Researcher: The target is a SnoaL-like domain-containing protein from Mycobacteriaceae: MSSVADTVRRYVQLLGSGSADELTALFTHDATVEDPVGSGVRRGHDAIRELYRRIEKQDRAVELLSLHVNGAEAAFLARLTVITDGARISIDGIDVMAFDEHARITSMRAFWSPPG

The starting design is a 94-residue minibinder: SDEDEDEEEILKELEEAVEELADEYGKVSGHLVKKLRKLARSVAKLYNLFKDNKEFVKSLAEEILDNKKKDLDNPEDIEIFEELFEKFWEKLEK

The predicted pose of the binder on its target:
């Protein structure tokens, strides 16, 4: 049993240190991901897993900076830092999620852009 | 599209660009070749990781290029490094 807030915290934890399979398991089978908004919609576990396979191999860290929950929806700000060839690249993103009655993610839309 | 082996394929194309530049300029120092290959690896990884936001990838690659140029003393080496970035971007955008 987990709340929407618990699922968001788990998502952030897994984004920082988990596998694509663990991340995908947080989503319903017909869930959608648009990450970033404007890049097209991924539907279902196979497409969602493919996205997270890009992340799981990286030397990375993720911080949850703020979280707001209203009913079965959440919006949160997270910071992803990727370490590659001695550089640290940080990206702040706002994610908006909807959830089913079991606090599984049914949709996610992510907003992020080049640092200013 | 969804390409799990894309990083390796991208790296191969970028390493070919390094070889093309080395041939084009005739004699390129081993130090510069090493820097160019390191740049290629970084760009390939960033492209594969963030390819759904191509403008973001371009911005990051430009910042990496600018930082790497600061380590170069020879103006001709700086020109070669900049031309490599253009070749990388052309290959990635198709």
């Amino acid at each position: 049993m987990s709340s929407v807030a618990d699922t968001v915290r788990r998502y952030v934890q897994l984004l920082g240190s988990g596998s694509a399979d663990e991340l995908t398991a947080l989503f319903t089978h017909d869930a959608t991901v648009e990450d970033p908004v404007g890049s097209g919609v991924r539907r279902g576990h196979d497409a969602i897993r493919e996205l997270y396979r890009r992340i799981e191999k990286q030397d990375r860290a993720v911080e949850l900076l703020s979280l707001h929950v209203n009913g079965a929806e959440a919006a949160f700000l997270a910071r992803l830092t990727v370490i590659t060839d001695g550089a640290r690249i940080s990206i702040d993103g706002i994610d908006v999620m909807a959830f089913d009655e079991h606090a599984r993610i049914t949709s996610m839309r992510a907003f992020w852009s080049p640092p200013g | 599209s969804d390409e799990d082996e894309d990083e390796e394929e991208i790296l191969k194309e970028l390493e070919e660009a390094v070889e093309e530049l080395a041939d084009e300029y005739g004699k390129v120092s081993g130090h510069l070749v090493k820097k160019l290959r390191k740049l290629a690896r970084s760009v390939a990884k960033l492209y594969n990781l963030f390819k759904d936001n191509k403008e973001f990838v371009k911005s990051l690659a430009e910042e990496i290029l600018d930082n790497k140029k600061k380590d170069l003393d020879n103006p001709e080496d700086i020109e070669i490094f900049e031309e490599l970035f253009e070749k990388f971007w052309e290959k990635l955008e198709k």

What is the site like?

Modeller: The target offers helical residues such as Arg54 and Ile55, a strand surface including Leu80, Val82, Thr84, Ile89 and Ile91, and loops bearing Pro36, Arg42, Gln58, Asp85 and Trp112 through Pro115. All structures and outcomes here are predicted, and none rests on measurement.

The starting design, our first template, has no reliable placement. Target residues are identified as such; all others are the binder's.

Researcher: Does L49Q/F56P make it a weaker binder?

Modeller: Yes, weaker in the prediction. Leu49 in helix 2 and Phe56 in helix 3 both lose hydrophobic bulk, and proline can disrupt a helix. Neither design docks convincingly, so contacts cannot explain the loss.

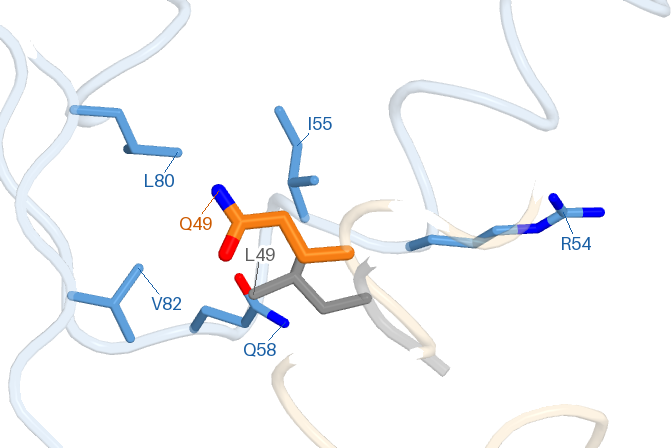
L49Q near target Arg54, Ile55 and Val82, with the old side chain gray, the new one orange and target residues blue. Here and below, any dashes link polar atoms that lie close in one sampled model; the text follows the consensus of the predictions, so the two can differ.

Researcher: How does N48Q/L49Q affect the thermodynamic favourability of binding?

Modeller: The computed favourability goes down, again without a settled placement. Lengthening the amide at 48 in helix 2 is conservative, so the shared replacement of Leu49 with polar glutamine is a plausible cause.

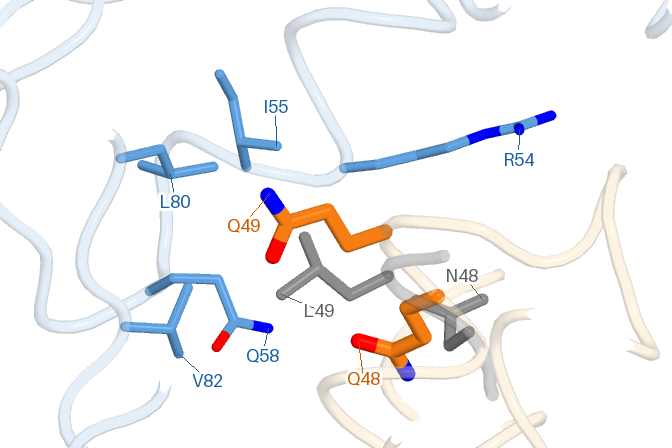
N48Q/L49Q with target Arg54, Ile55, Gln58 and Val82.

Researcher: Does D2S/K45L retain, exceed or fall short of the template's binding?

Modeller: It roughly retains the predicted binding. Charges disappear from the N-terminal loop and helix 2, but the docking stays uncertain and the template stands.

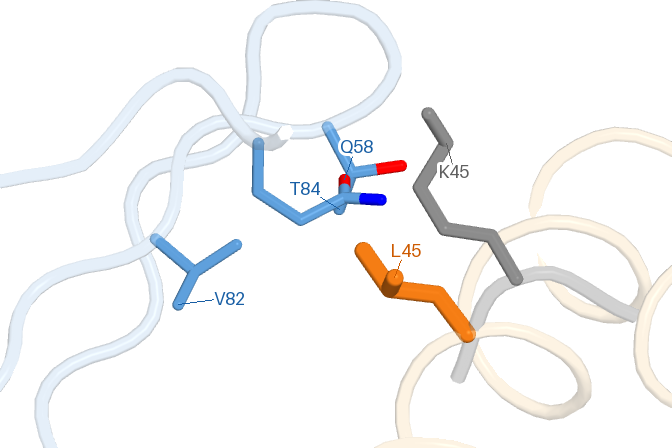
K45L with target Gln58, Val82 and Thr84.

Researcher: Is L49M/F56Y expected to increase affinity?

Modeller: No, little difference is expected. Methionine keeps 49 hydrophobic and tyrosine keeps 56 aromatic, which may explain the tolerance. There is still no dependable interface, and neither change is kept.

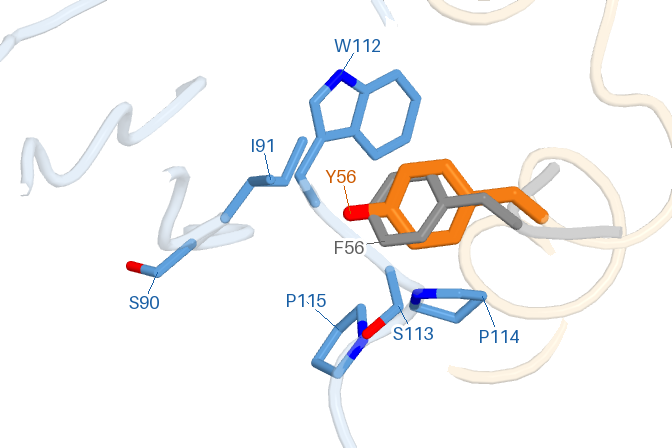
F56Y with target Ile91, Trp112 and Pro114.

Researcher: Does F56D/L60H weaken binding?

Modeller: Yes, according to the prediction. Two hydrophobic side chains a turn apart on helix 3 become charged or polar. That could spoil a packing face, though neither design is placed well enough to show it.

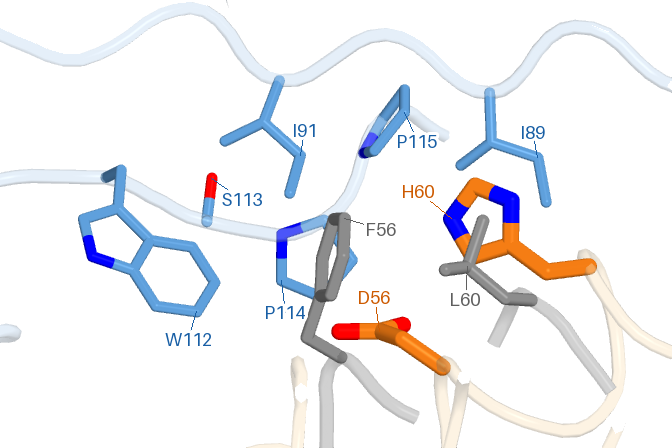
F56D/L60H with target Ile89, Ile91 and Trp112.

Researcher: What does K45V/S59Y do to the favourability of binding?

Modeller: It goes up in the prediction, and this candidate becomes the template. A defined interface now appears. Val45 in helix 2 rests against target Gln58 and Thr84, while Tyr59 in helix 3 lies on target Pro114 and Pro115. Valine offers a compact nonpolar surface, and aromatic rings pack well on prolines. Either change or both could be responsible.

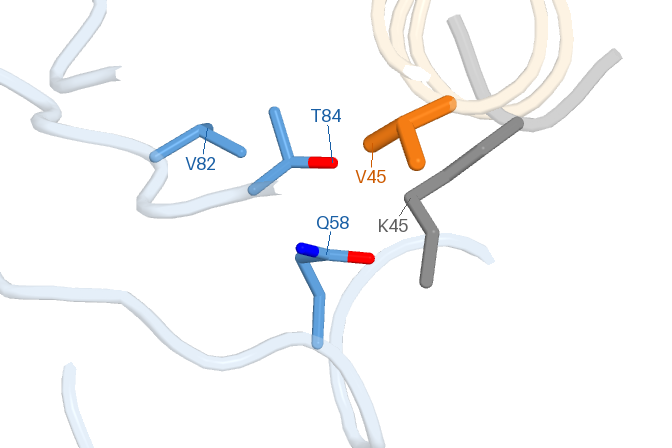
K45V with target Gln58, Val82 and Thr84.

Researcher: How does R41M/L49D/Y59L compare with the template?

Modeller: Its predicted binding falls far short, and the placement becomes unreliable. In the template, Arg41 of helix 2 touches target Asp85, Leu49 nestles against target Arg54, Ile55 and Val82, and Tyr59 covers the prolines. Burying aspartate in Leu49's largely hydrophobic spot is probably costly, but losing the arginine or the ring may also matter.

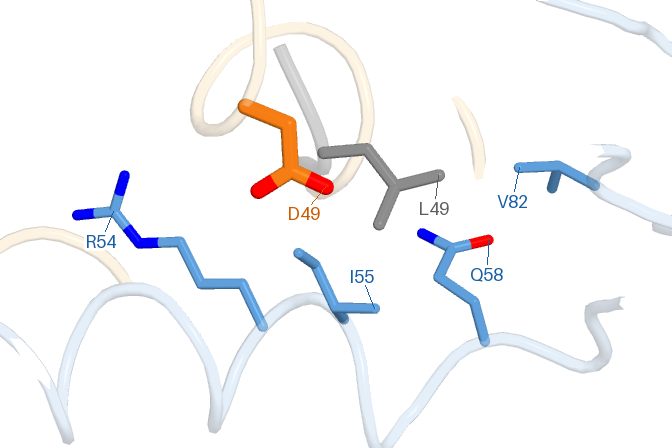
L49D with target Arg54, Ile55, Gln58 and Val82.

Researcher: Should we expect higher affinity from F50H/F56M?

Modeller: No, a decrease is expected. Phe50, in the loop after helix 2, and Phe56 both contact target Ile91 and Trp112, with Phe56 also reaching target Ser113 and Pro114. The candidate has no clear docking position, perhaps because polar histidine and flexible methionine cover that patch less well.

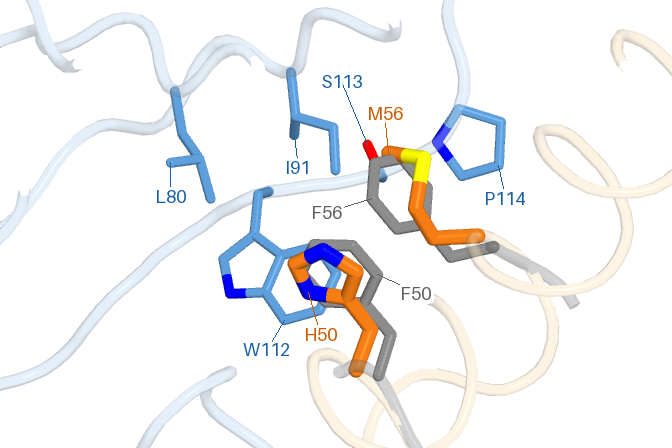
F50H/F56M with target Leu80, Ile91 and Trp112.

Researcher: Is the binder weaker with K51Q/F56V?

Modeller: No, it is predicted to be stronger, and both changes enter the template. Lys51 in the loop puts a positive charge beside target Arg54; glutamine keeps the contact and presumably relieves the repulsion. Val56 touches the same target residues as phenylalanine, Ile91 and Trp112 through Pro114, so a large ring seems unnecessary there. The two contributions cannot be separated.

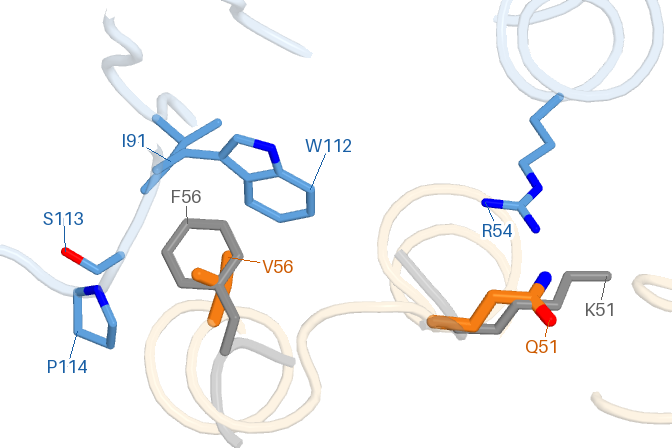
K51Q/F56V with target Arg54, Ile91, Trp112 and Pro114.

Researcher: How is binding favourability affected by L49F/F50H/E55P?

Modeller: The modelled favourability drops. Phe49 keeps target Ile55 and Gln58 but trades target Arg54 and Val82 for target Leu80. His50 makes no lasting contact, whereas Phe50 meets target Leu80, Ile91 and Trp112. Pro55 in helix 3 touches target Pro114, as glutamate does.

Leu46, Tyr59 and Glu63 gain contacts along the strands, but Asn53 leaves target Trp112 and Val56 leaves target Pro114. Losing Phe50's packing is a likely contributor.

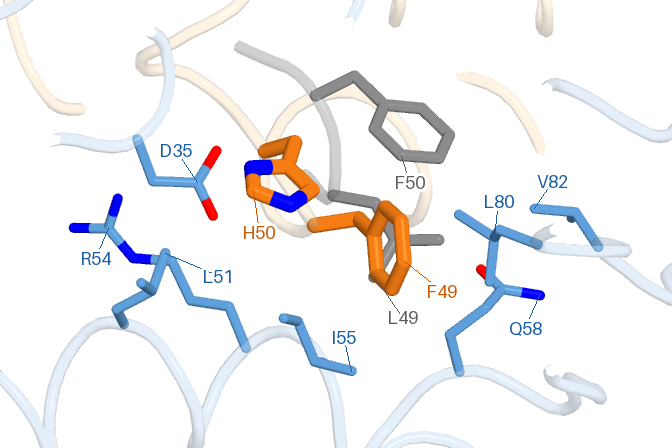
L49F/F50H with target Arg54, Ile55, Leu80 and Val82.

Researcher: Does V45H/F50Y match, exceed or fall short of the template?

Modeller: It falls far short in predicted binding and no longer docks reliably. Histidine puts a bulkier, polar ring where Val45 meets target Thr84. Tyrosine adds a hydroxyl where Phe50 meets the hydrophobic patch, possibly leaving it without a hydrogen-bond partner. Either could do the damage.

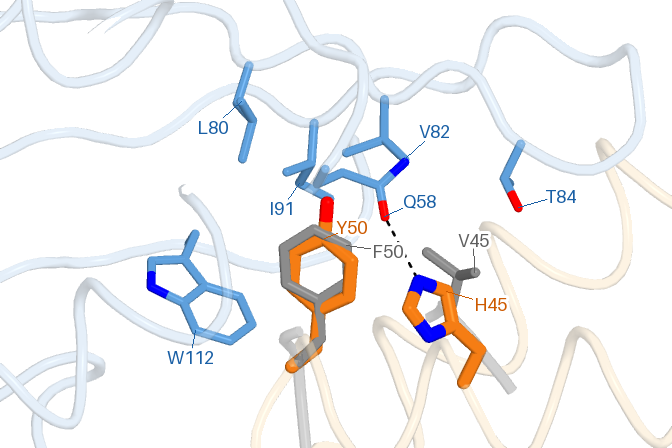
V45H/F50Y with target Leu80, Thr84, Ile91 and Trp112.

Researcher: Is D4R/N53E expected to raise affinity?

Modeller: No, it is expected to lower it. Neither residue at 4, in the N-terminal loop, holds a steady contact. Glu53, in the loop before helix 3, still touches target Pro36 and Trp112 but loses asparagine's hydrogen bond to the latter's backbone. An amide can donate a hydrogen bond and a carboxylate cannot, which may be the reason. Asp52 also loses its salt bridge to target Arg54.

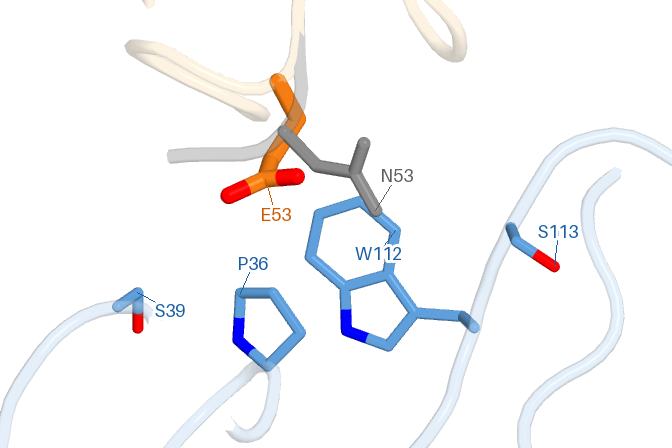
N53E with target Pro36, Ser39, Trp112 and Ser113.

Researcher: Does L46I/N48H make the binder weaker?

Modeller: No, stronger as modelled, and this is the new template. Both changes lie in helix 2. Ile46 keeps leucine's contact with target Ile89. Asn48 only grazes target Arg54 and Gln58, whereas His48 settles against the arginine, plausibly because a flat ring offers more surface. Asp4 also gains a salt bridge to target Arg42, so the benefit may have several sources.

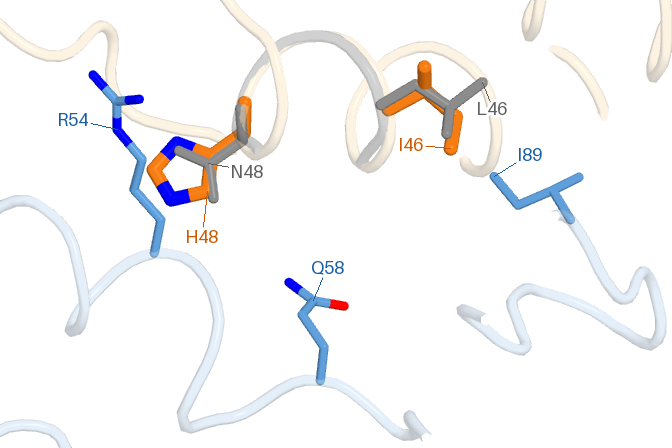
L46I/N48H with target Arg54, Gln58 and Ile89.

Researcher: What happens to binding favourability with E5K/L49I/V56L?

Modeller: It is essentially unaffected in the prediction, so the template stays. Position 5 remains uninvolved. Ile49 keeps target Gln58 and Val82 but loses target Arg54 and Ile55, while Leu56 retains valine's partners. Phe50 loses target Ile91 and Trp112, and Asn53 stops packing against that tryptophan. New contacts may compensate: Arg41 forms a salt bridge with target Asp85, and Val45 reaches target Gln58.

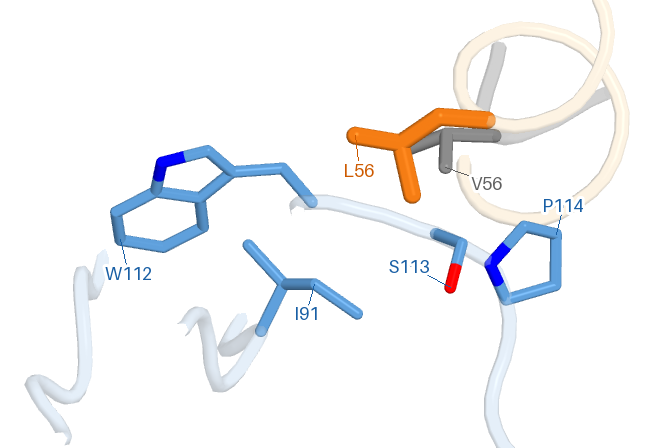
V56L with target Ile91, Trp112, Ser113 and Pro114.

Researcher: Where does D2R/A17L/N67I stand against the template?

Modeller: It exceeds the template's predicted binding and replaces it. Position 2 and position 17, in helix 1, have no persistent target contact before or after. Asn67 in helix 3 has none either, but Ile67 reaches target Ala87, and Tyr59 adds target Ile91. Extending the hydrophobic face probably helps, though indirect effects of the other changes remain possible.

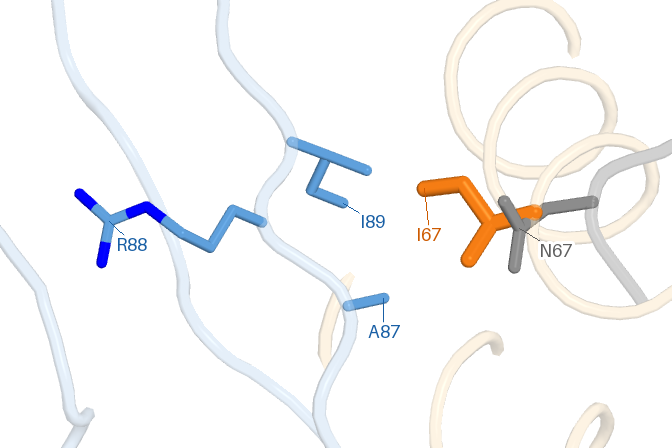
N67I with target Ala87, Arg88 and Ile89.

Researcher: Is an increase in affinity expected from D6L/V56L?

Modeller: No, a decrease is expected. Position 6 in the N-terminal loop stays out of steady contact. Leu56 keeps target Ile91 and Trp112 but loses target Ser113 and Pro114, and Phe50 loses target Ile91. Asp4 exchanges salt bridges with target Arg42 and Arg54 for one with target Lys57. The longer leucine may shift the packing around it.

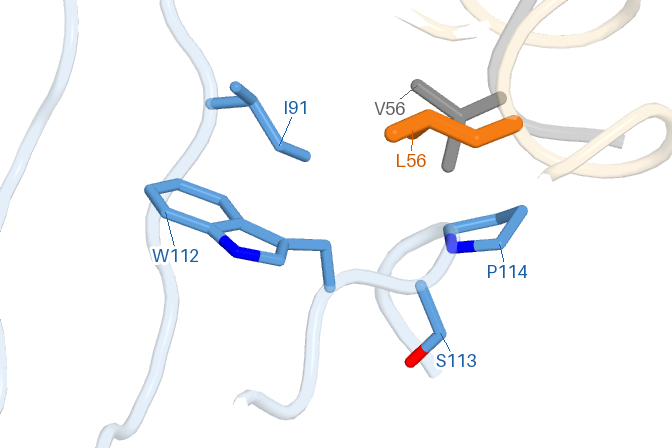
V56L beside target Ile91 and Trp112 through Pro114.

Researcher: Does E3Q/V56L/F81L give a weaker binder?

Modeller: Yes, the prediction is weaker. Unlike glutamate, Gln3 in the N-terminal loop touches target Arg53 and Arg54 and hydrogen-bonds to their backbone, but Asp4 loses both salt bridges. Position 81 in helix 4 remains uninvolved. Leu56 keeps only target Ile91 and Pro114.

Phe50 loses target Ile91 in all three Leu56 candidates, suggesting that leucine disturbs this patch. One of them holds level, however, and none isolates the change.

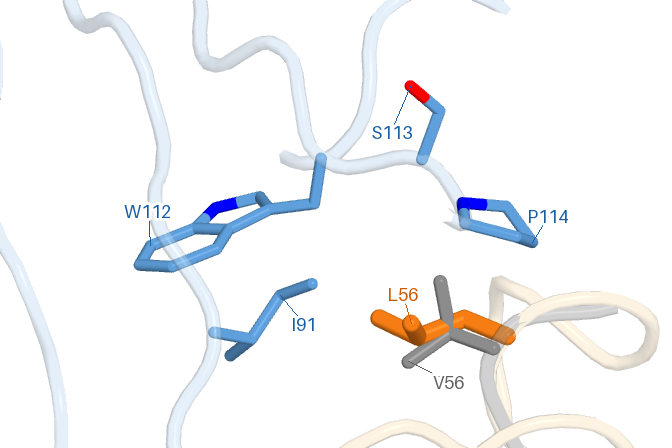
V56L against target Ile91, Trp112, Ser113 and Pro114.

Researcher: Which design comes out best overall?

Modeller: The template carrying D2R/A17L/K45V/L46I/N48H/K51Q/F56V/S59Y/N67I. It is predicted to bind far better than the start, with a confidently placed interface: SREDEDEEEILKELEELVEELADEYGKVSGHLVKKLRKLARSVAVIYHLFQDNKEVVKYLAEEILDIKKKDLDNPEDIEIFEELFEKFWEKLEK

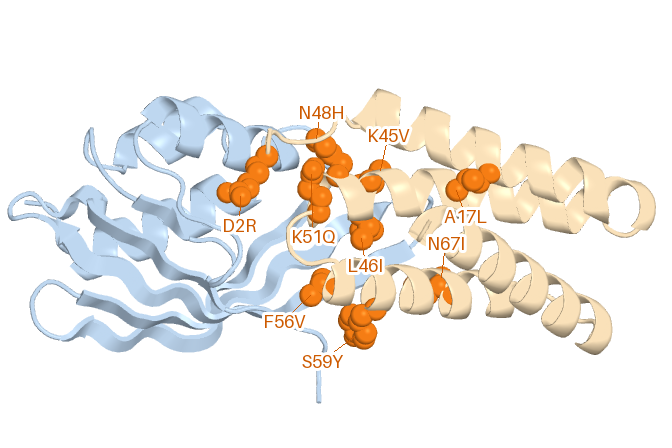
The whole final complex, with the target pale blue, the binder pale orange and side chains that differ from the start as orange spheres.

Researcher: What does this target want from a binder?

Modeller: The predictions favour a hydrophobic centre, though every candidate combines changes, so individual preferences are inferred. Leucine at 49 fits against target Ile55 and Val82, and phenylalanine at 50 covers target Leu80, Ile91 and Trp112. Compact valine at 56 and aromatic tyrosine at 59 cover target Ile91 and the proline loop. Ile46, Leu60 and Ile64 meet target Ile89, Ile67 reaches target Ala87, and valine suits position 45.

Around that centre, they favour complementary polar groups: Asp4 and Asp52 for target Arg42 and Arg54, His48 and neutral Gln51 beside the latter, Asn53 for the target Trp112 backbone, and Lys68 for target Asp85. They argue against polar or charged residues at 49, histidine or tyrosine at 50, proline, aspartate and probably leucine at 56, glutamate at 53, and a positive charge at 51.